Interviewer: What surface of the target does the binder cover?

Designer: Mostly exposed strands and neighboring loops of a nuclear transport factor 2 family protein from Flavobacteriales. The binder, a 69-residue minibinder, lays two helices across them.

Interviewer: The target sequence is: MKKLCFLLLIIHFTSFAQQESDIEKLLLKKLPNVLGNMADQTPFGAGIRSLIGNKKSQLENTIVNQWIKYSKAFEYKDYEMLANYFSFPVVFHDLNEPEKIINKRQLIDKYKTIREDNIQEDYKYSILNRYNFIQLSDDFVILDAHYSRYNSKYKKIFFGRGLYSYKRVNTKWKLFEINTF

The starting binder is: SYEEKREKREEIFEKLFKKFVEKAKKVAKSGKKDPEELYEKFLKKFSKVDVDNDDDLDELDSFLDSIDK

Backbone model:
């Protein structure tokens, strides 16, 4: 009974993981730093997506690419670049009382602590496994991002998920609230 | 255990958040209410919920039901 239940859980989890793994393999095969984000942002890449019936909006692509760049800034410890993706104040939830960060210095200190003091041992890189794009108004988007962290031996060492709230500030989209699981 | 309670809290949040999204999209289409303000209210209310307290959960569910009225 327990072994059968364990096998059923593995089969179910493996089915979801295989879907995510296939996406990860595609992303890794294209480029080491997450696939061709700059190439996809060219007029040629946009034209190709239109010709093959691309169902994602331009806004969805913009938000996902900004999230990926934010994630890379964190991975590379580029806290100045990371902070440019935010507006202030920004509120962080971890399903507990919110933490309000009111300026760039506080944000950098927060992310430096996470990245350098509290992150998994031998952390090397992150992959965005999947996401849900949720537009609630012309100026308000939530990206429900599911991601994994990997070590130097290409082993998954952490599964993370967060709700990343973006608002339009002038002509740019900025993070203003993050709820993590 | 703490881990077990956290997993229960995450599961309940997921269910309520899906309900929130459904109702907030309706409100955004109608223009009657600001979905950003509603989302802030939802997060604030959930932060105070004891997942083992049915009254807390009922109050939050009533808030969600009121969104698209």
């Amino acid at each position: 009974m327990k072994k059968l239940c364990f096998l059923l859980l593995i089969i179910h989890f493996t089915s979801f993981a295989q879907q995510e793994s296939d996406i990860e393999k595609l992303l890794l095969k294209k480029l080491p730093n997450v696939l061709g984000n700059m190439a996809d942002q060219t007029p040629f890449g946009a034209g190709i997506r239109s010709l093959i019936g691309n169902k994602k909006s331009q806004l969805e692509n913009t938000i996902v690419n900004q999230w990926i760049k934010y994630s890379k800034a964190f991975e590379y410890k580029d806290y100045e670049m990371l902070a440019n993706y935010f507006s202030f104040p920004v509120v962080f939830h971890d399903l507990n009382e919110p933490e309000k960060i009111i300026n760039k210095r506080q944000l950098i200190d927060k992310y430096k602590t996470i990245r350098e003091d509290n992150i998994q041992e031998d952390y090397k890189y992150s992959i965005l496994n999947r996401y849900n794009f949720i537009q609630l108004s012309d100026d308000f988007v939530i990206l429900d991002a599911h991601y994994s962290r990997y070590n130097s031996k290409y082993k998954k060492i952490f599964f993370g998920r967060g709700l990343y709230s973006y608002k339009r500030v002038n002509t740019k989209w900025k993070l203003f609230e993050i709820n993590t699981f | 255990s703490y881990e077990e309670k956290r997993e229960k809290r995450e599961e309940i949040f997921e269910k309520l958040f899906k309900k929130f999204v459904e109702k907030a999209k309706k409100v955004a289409k109608s223009g009657k209410k600001d979905p950003e303000e509603l989302y802030e209210k939802f997060l604030k209310k959930f932060s105070k919920v004891d997942v083992d307290n049915d009254d807390d959960l009922d109050e939050l569910d009533s808030f969600l039901d009121s969104i698209d009225k």

How should I take the structures and outcomes?

Designer: Both come from a structural model, so they are plausible predictions that no measurement has verified. Each mutant is compared with the running best, initially the starting binder.

Interviewer: What happens with Y39R, in the binder's second helix?

Designer: Predicted affinity decreases sharply. Tyr39 rests against the target's Phe140 and Ile142, and with arginine the model finds no reliable pose. A flexible, charged chain is probably a poor substitute for a ring on this hydrophobic patch.

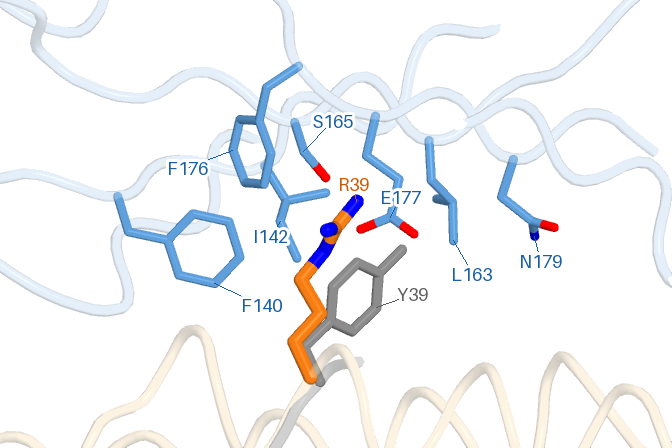
Y39R laid onto the earlier pose near the target's Phe140 and Ile142, with the old side chain gray, the new one orange and target residues blue. Each close-up shows one of several predicted models, with close polar atoms joined by dashes; some don't hold up in repeat predictions, and the text doesn't count them.

Interviewer: And R6Y with V21Y, both in the first helix?

Designer: The pair is strongly disfavored by the calculation. Arg6 hydrogen-bonds to the backbone of the target's Phe181, and Val21 contacts its Ile134. The mutant's placement is uncertain. A lost bond or crowding at position 21 could be responsible, but the two cannot be separated.

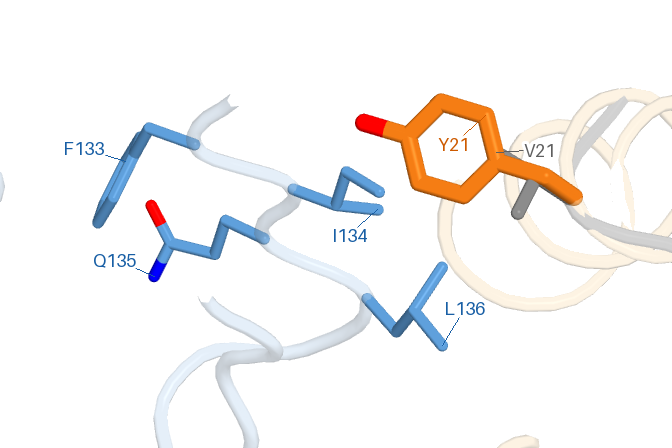
V21Y laid onto the earlier pose, with the target's Ile134 and Leu136.

Interviewer: What about E10L with E14A?

Designer: Predicted affinity is much lower. Glu10 lies against the target's Leu95 and Phe181, while leucine keeps only Phe181. Glu14 forms a salt bridge with the target's Arg161, which alanine hardly reaches. The binder also shifts, and its Arg9 loses a hydrogen bond to the Leu95 backbone. The broken salt bridge is a plausible cause, though neither mutation is isolated.

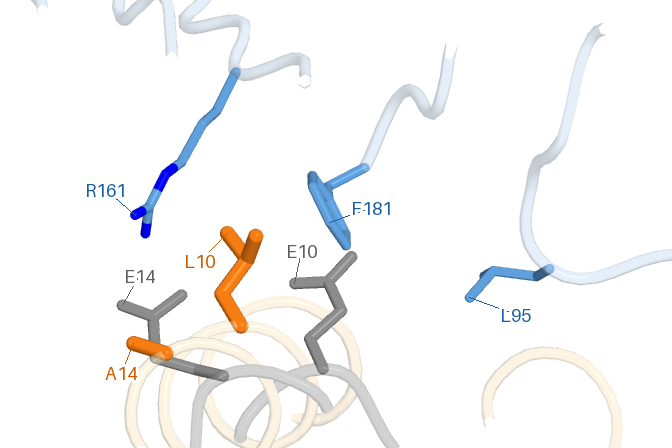
E10L and E14A with the target's Leu95, Arg161 and Phe181.

Interviewer: How does P35Y fare?

Designer: The calculation disfavors it heavily. Pro35, in the second helix, touches the target's Leu136, and the tyrosine mutant has no dependable pose. Proline is compact and suits the start of a helix, so a large ring may upset either the fit or the local shape.

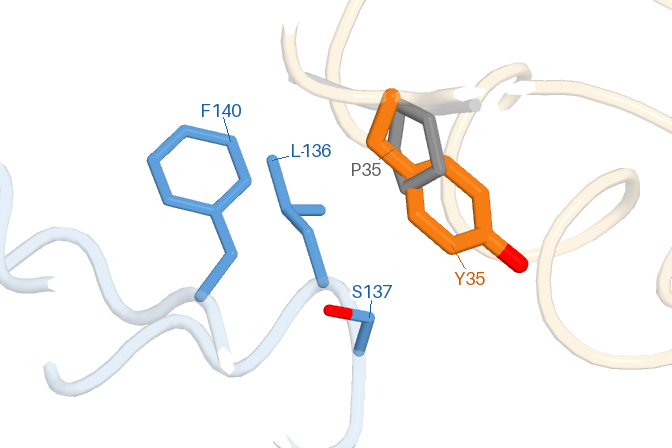
P35Y laid onto the earlier pose near the target's Leu136, Ser137 and Phe140.

Interviewer: And F20I, in the first helix?

Designer: Predicted affinity decreases steeply, and the model cannot place the binder with confidence. Phe20 only grazes the target's Leu136, so its target contacts don't explain this. The ring may support the binder's own fold.

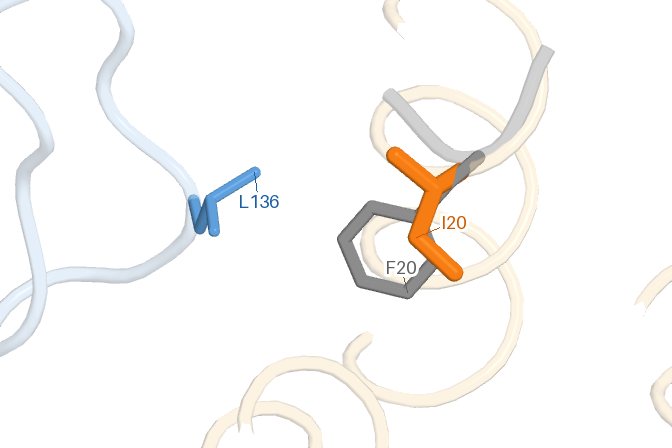
F20I beside the target's Leu136.

Interviewer: What do P35V and E36D do together?

Designer: They leave predicted affinity far lower. Pro35 meets the target's Leu136 and Glu36 lies along its Phe140 and Phe176, whereas the mutant has no trustworthy pose. Aspartate has less carbon chain to offer those rings, and valine lacks proline's backbone constraint. Either could matter.

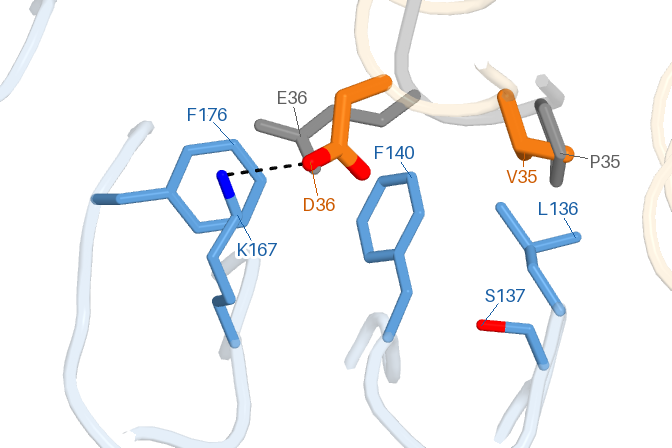
P35V and E36D near the target's Leu136, Phe140 and Phe176.

Interviewer: What about E10T?

Designer: Predicted affinity increases, and this mutant becomes the running best. Threonine keeps Glu10's contact with the target's Phe181 and gives up Leu95, so added packing is not the explanation. Perhaps a small, uncharged residue is easier to accommodate beside these hydrophobic groups. Leu10 also loses Leu95, which suggests that this loss is not what hurts the earlier pair.

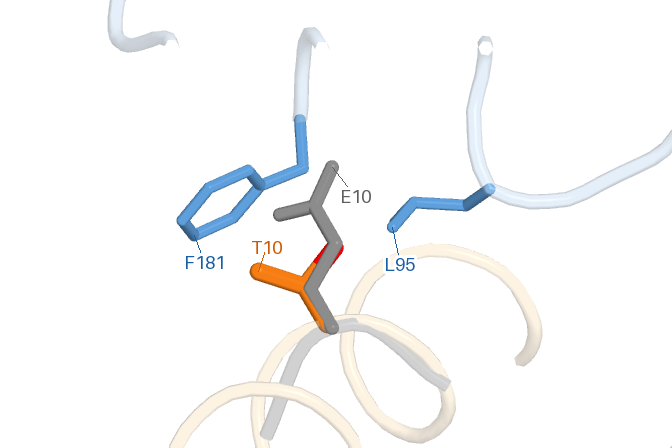
E10T with the target's Leu95 and Phe181.

Interviewer: And F13M, about a turn along that helix?

Designer: It is strongly disfavored by the calculation. Phe13 sits against the target's Leu95 and Leu163, while methionine touches Phe181 instead. The binder's Tyr2, Glu14 and Leu43 gain packing on the target's Leu95, Arg161 and Asn179, respectively, but Arg9 loses its backbone hydrogen bond. A flexible chain apparently cannot fill the space as the flat ring does.

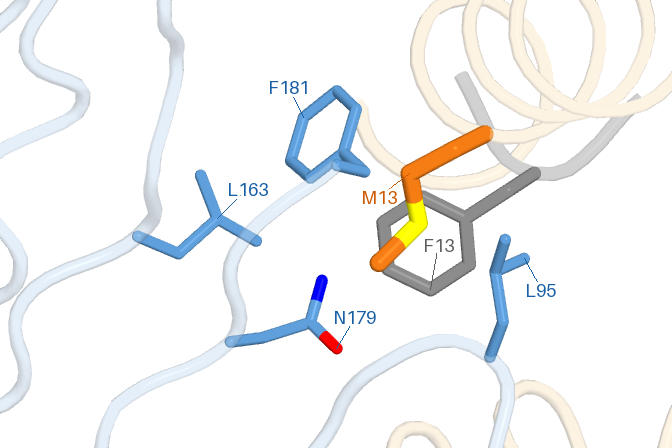
F13M among the target's Leu95, Leu163 and Phe181.

Interviewer: What does F13Y give?

Designer: Much lower predicted affinity, with no convincing pose. Tyrosine adds only a hydroxyl, but between the target's Leu95 and Leu163 that group may lack room or a bonding partner. Together with methionine, this suggests a site particular about both shape and polarity.

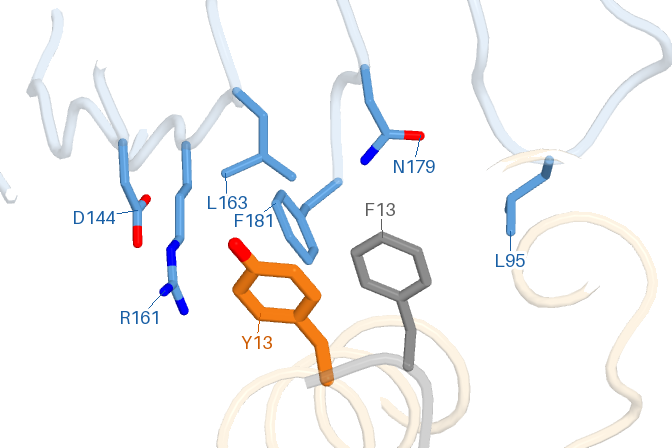
F13Y near the target's Leu95, Leu163 and Phe181.

Interviewer: How about Y39W?

Designer: Predicted affinity is essentially unchanged, so Tyr39 stays. Tryptophan keeps the contacts with the target's Phe140 and Ile142, reaches Leu163 and hydrogen-bonds to Ser165. The site seems to accept either aromatic ring, and the extra contacts bring no clear benefit.

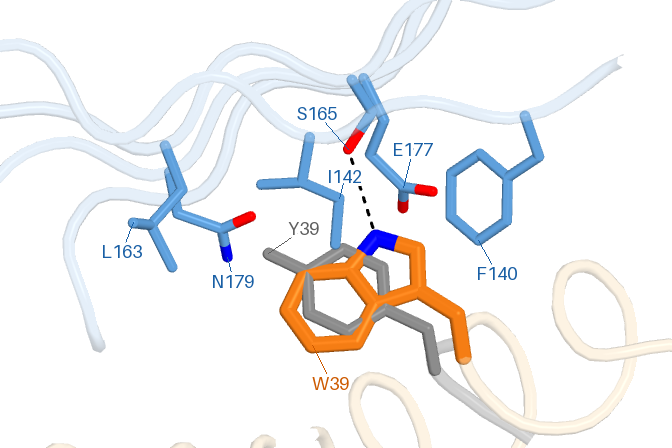
Y39W with the target's Phe140, Ile142, Leu163 and Ser165.

Interviewer: And L43G, in the second helix?

Designer: Predicted affinity decreases greatly. Leu43 leans on the target's His93 and Glu177, and the glycine mutant's position is unresolved. Glycine removes the side chain and tends to destabilize helices, so both packing and fold may suffer.

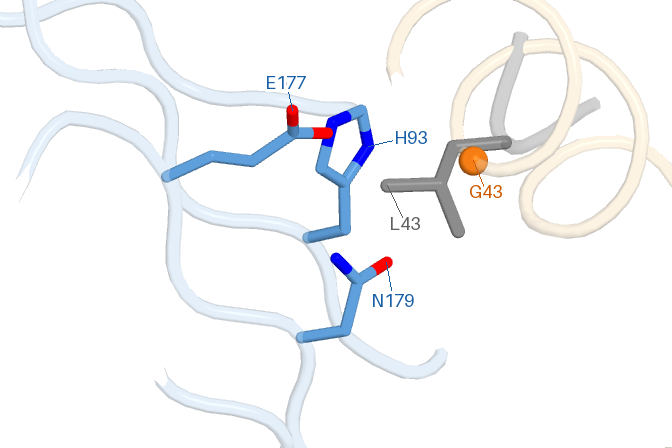
L43G near the target's His93 and Glu177.

Interviewer: What happens with F17L, in the first helix?

Designer: The calculation disfavors it, though less severely. Phe17 spans the target's Ile134, Ile142 and Leu163, and leucine retains only Leu163. It is still hydrophobic, but probably too small to cover the patch.

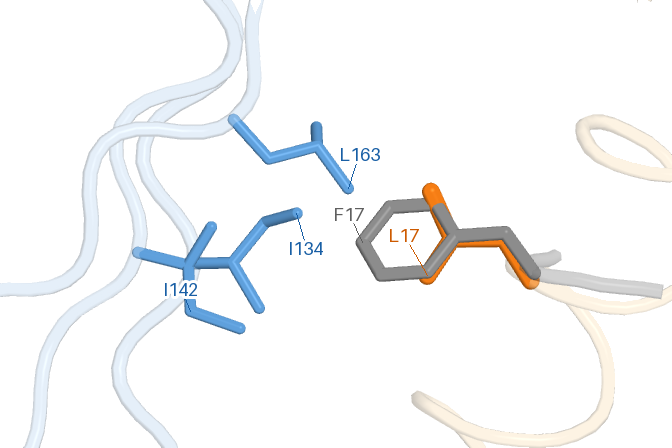
F17L with the target's Ile134, Ile142 and Leu163.

Interviewer: And F20Q?

Designer: Predicted affinity is far lower. Phe20's slight touch on the target's Leu136 gives way to no lasting contact, a small change for such a large effect. Since isoleucine also fares badly, I infer that the position needs a ring, beyond simple hydrophobicity.

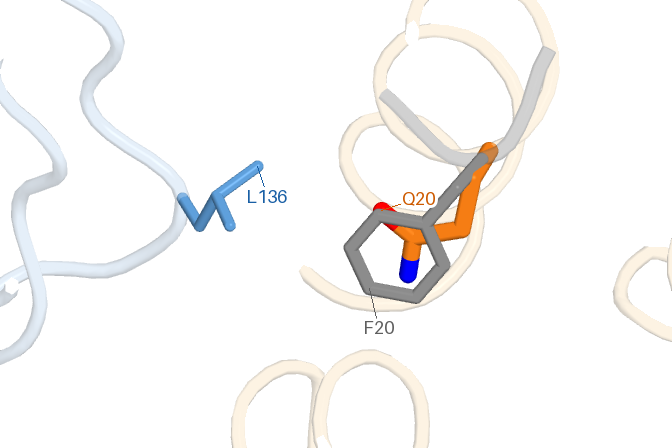
F20Q beside the target's Leu136.

Interviewer: What about E36I?

Designer: It is favored by the calculation and joins Thr10 in the running best. Isoleucine keeps Glu36's contacts with the target's Phe140 and Phe176 and adds Lys167. Elsewhere, the binder's Val21 gains the target's Leu136 and Ala28 gains Ser137, while Pro35 loses Leu136. A hydrocarbon side chain likely suits the rings, and lysine's carbon stem, better than a carboxylate does.

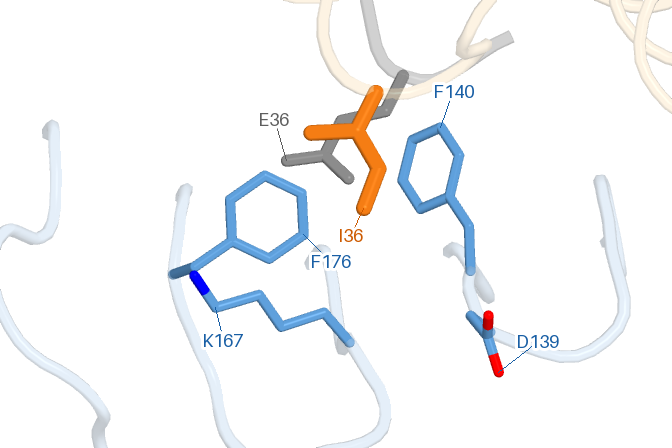
E36I with the target's Phe140, Lys167 and Phe176.

Interviewer: How do F20Y and E40Q fare together?

Designer: Predicted affinity is higher, and both are carried forward. Tyr20 keeps a ring, brushing the target's Phe140 as well as Leu136. Glu40, in the second helix, sits near the target's like-charged Glu177, whereas neutral Gln40 packs against Phe176. Relief of repulsion is a reasonable guess, but neither mutation can claim the gain alone.

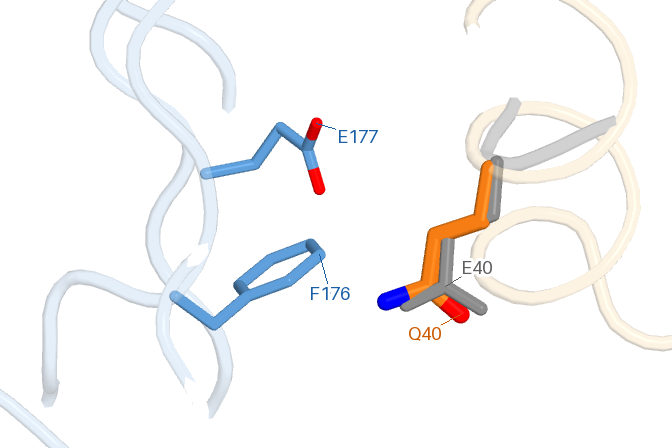
E40Q with the target's Phe176 and Glu177.

Interviewer: And I36E in that background?

Designer: Predicted affinity decreases sharply, so Ile36 stays. Glutamate still touches the target's Phe140 and Phe176 but loses Lys167, and the contacts of Val21 with Leu136 and Ala28 with Ser137 disappear. A new hydrogen bond from the binder's Gln40 to the target's Glu177 does not compensate. This reversal supports the idea that position 36 prefers a hydrophobic residue.

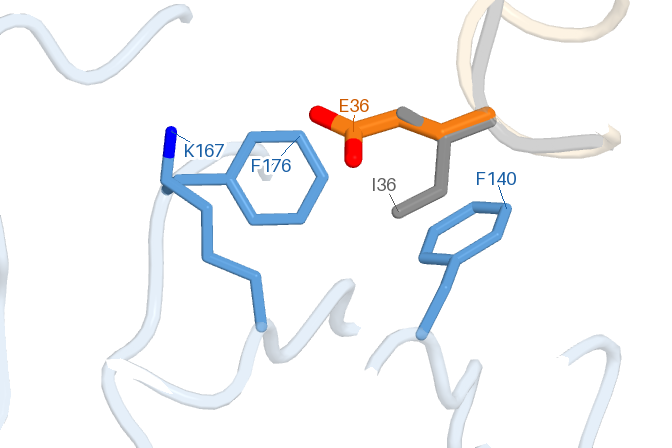
I36E with the target's Phe140, Lys167 and Phe176, the old binder laid onto the new pose.

Interviewer: Which design is best overall?

Designer: The one carrying E10T, F20Y, E36I and E40Q. Its predicted affinity is far higher than the starting binder's, and its interface is modelled with confidence. Its sequence is: SYEEKREKRTEIFEKLFKKYVEKAKKVAKSGKKDPIELYQKFLKKFSKVDVDNDDDLDELDSFLDSIDK

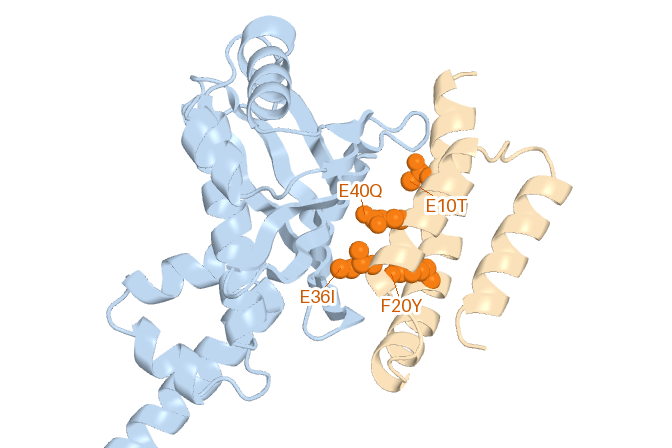
The whole final complex, with the target pale blue, the binder pale orange and side chains that differ from the start as orange spheres.

Interviewer: What does this target want from a binder?

Designer: The predictions favor aromatic rings over its hydrophobic strands: phenylalanine at binder position 13 against the target's Leu95, Leu163 and Phe181, phenylalanine at 17 across Ile134, Ile142 and Leu163, and tyrosine or tryptophan at 39 on Phe140 and Ile142. They also favor isoleucine at 36, leucine at 43, threonine at 10, proline at 35 and a ring at 20.

On weaker evidence, they support neutral glutamine at 40 near the target's Glu177, and keeping the binder's Glu14 paired with Arg161 and its Arg9 bonded to the Leu95 backbone. They disfavor charge at 36 or 39, a hydroxyl or flexible chain at 13, a smaller residue at 17, a bulky ring at 35 and glycine at 43.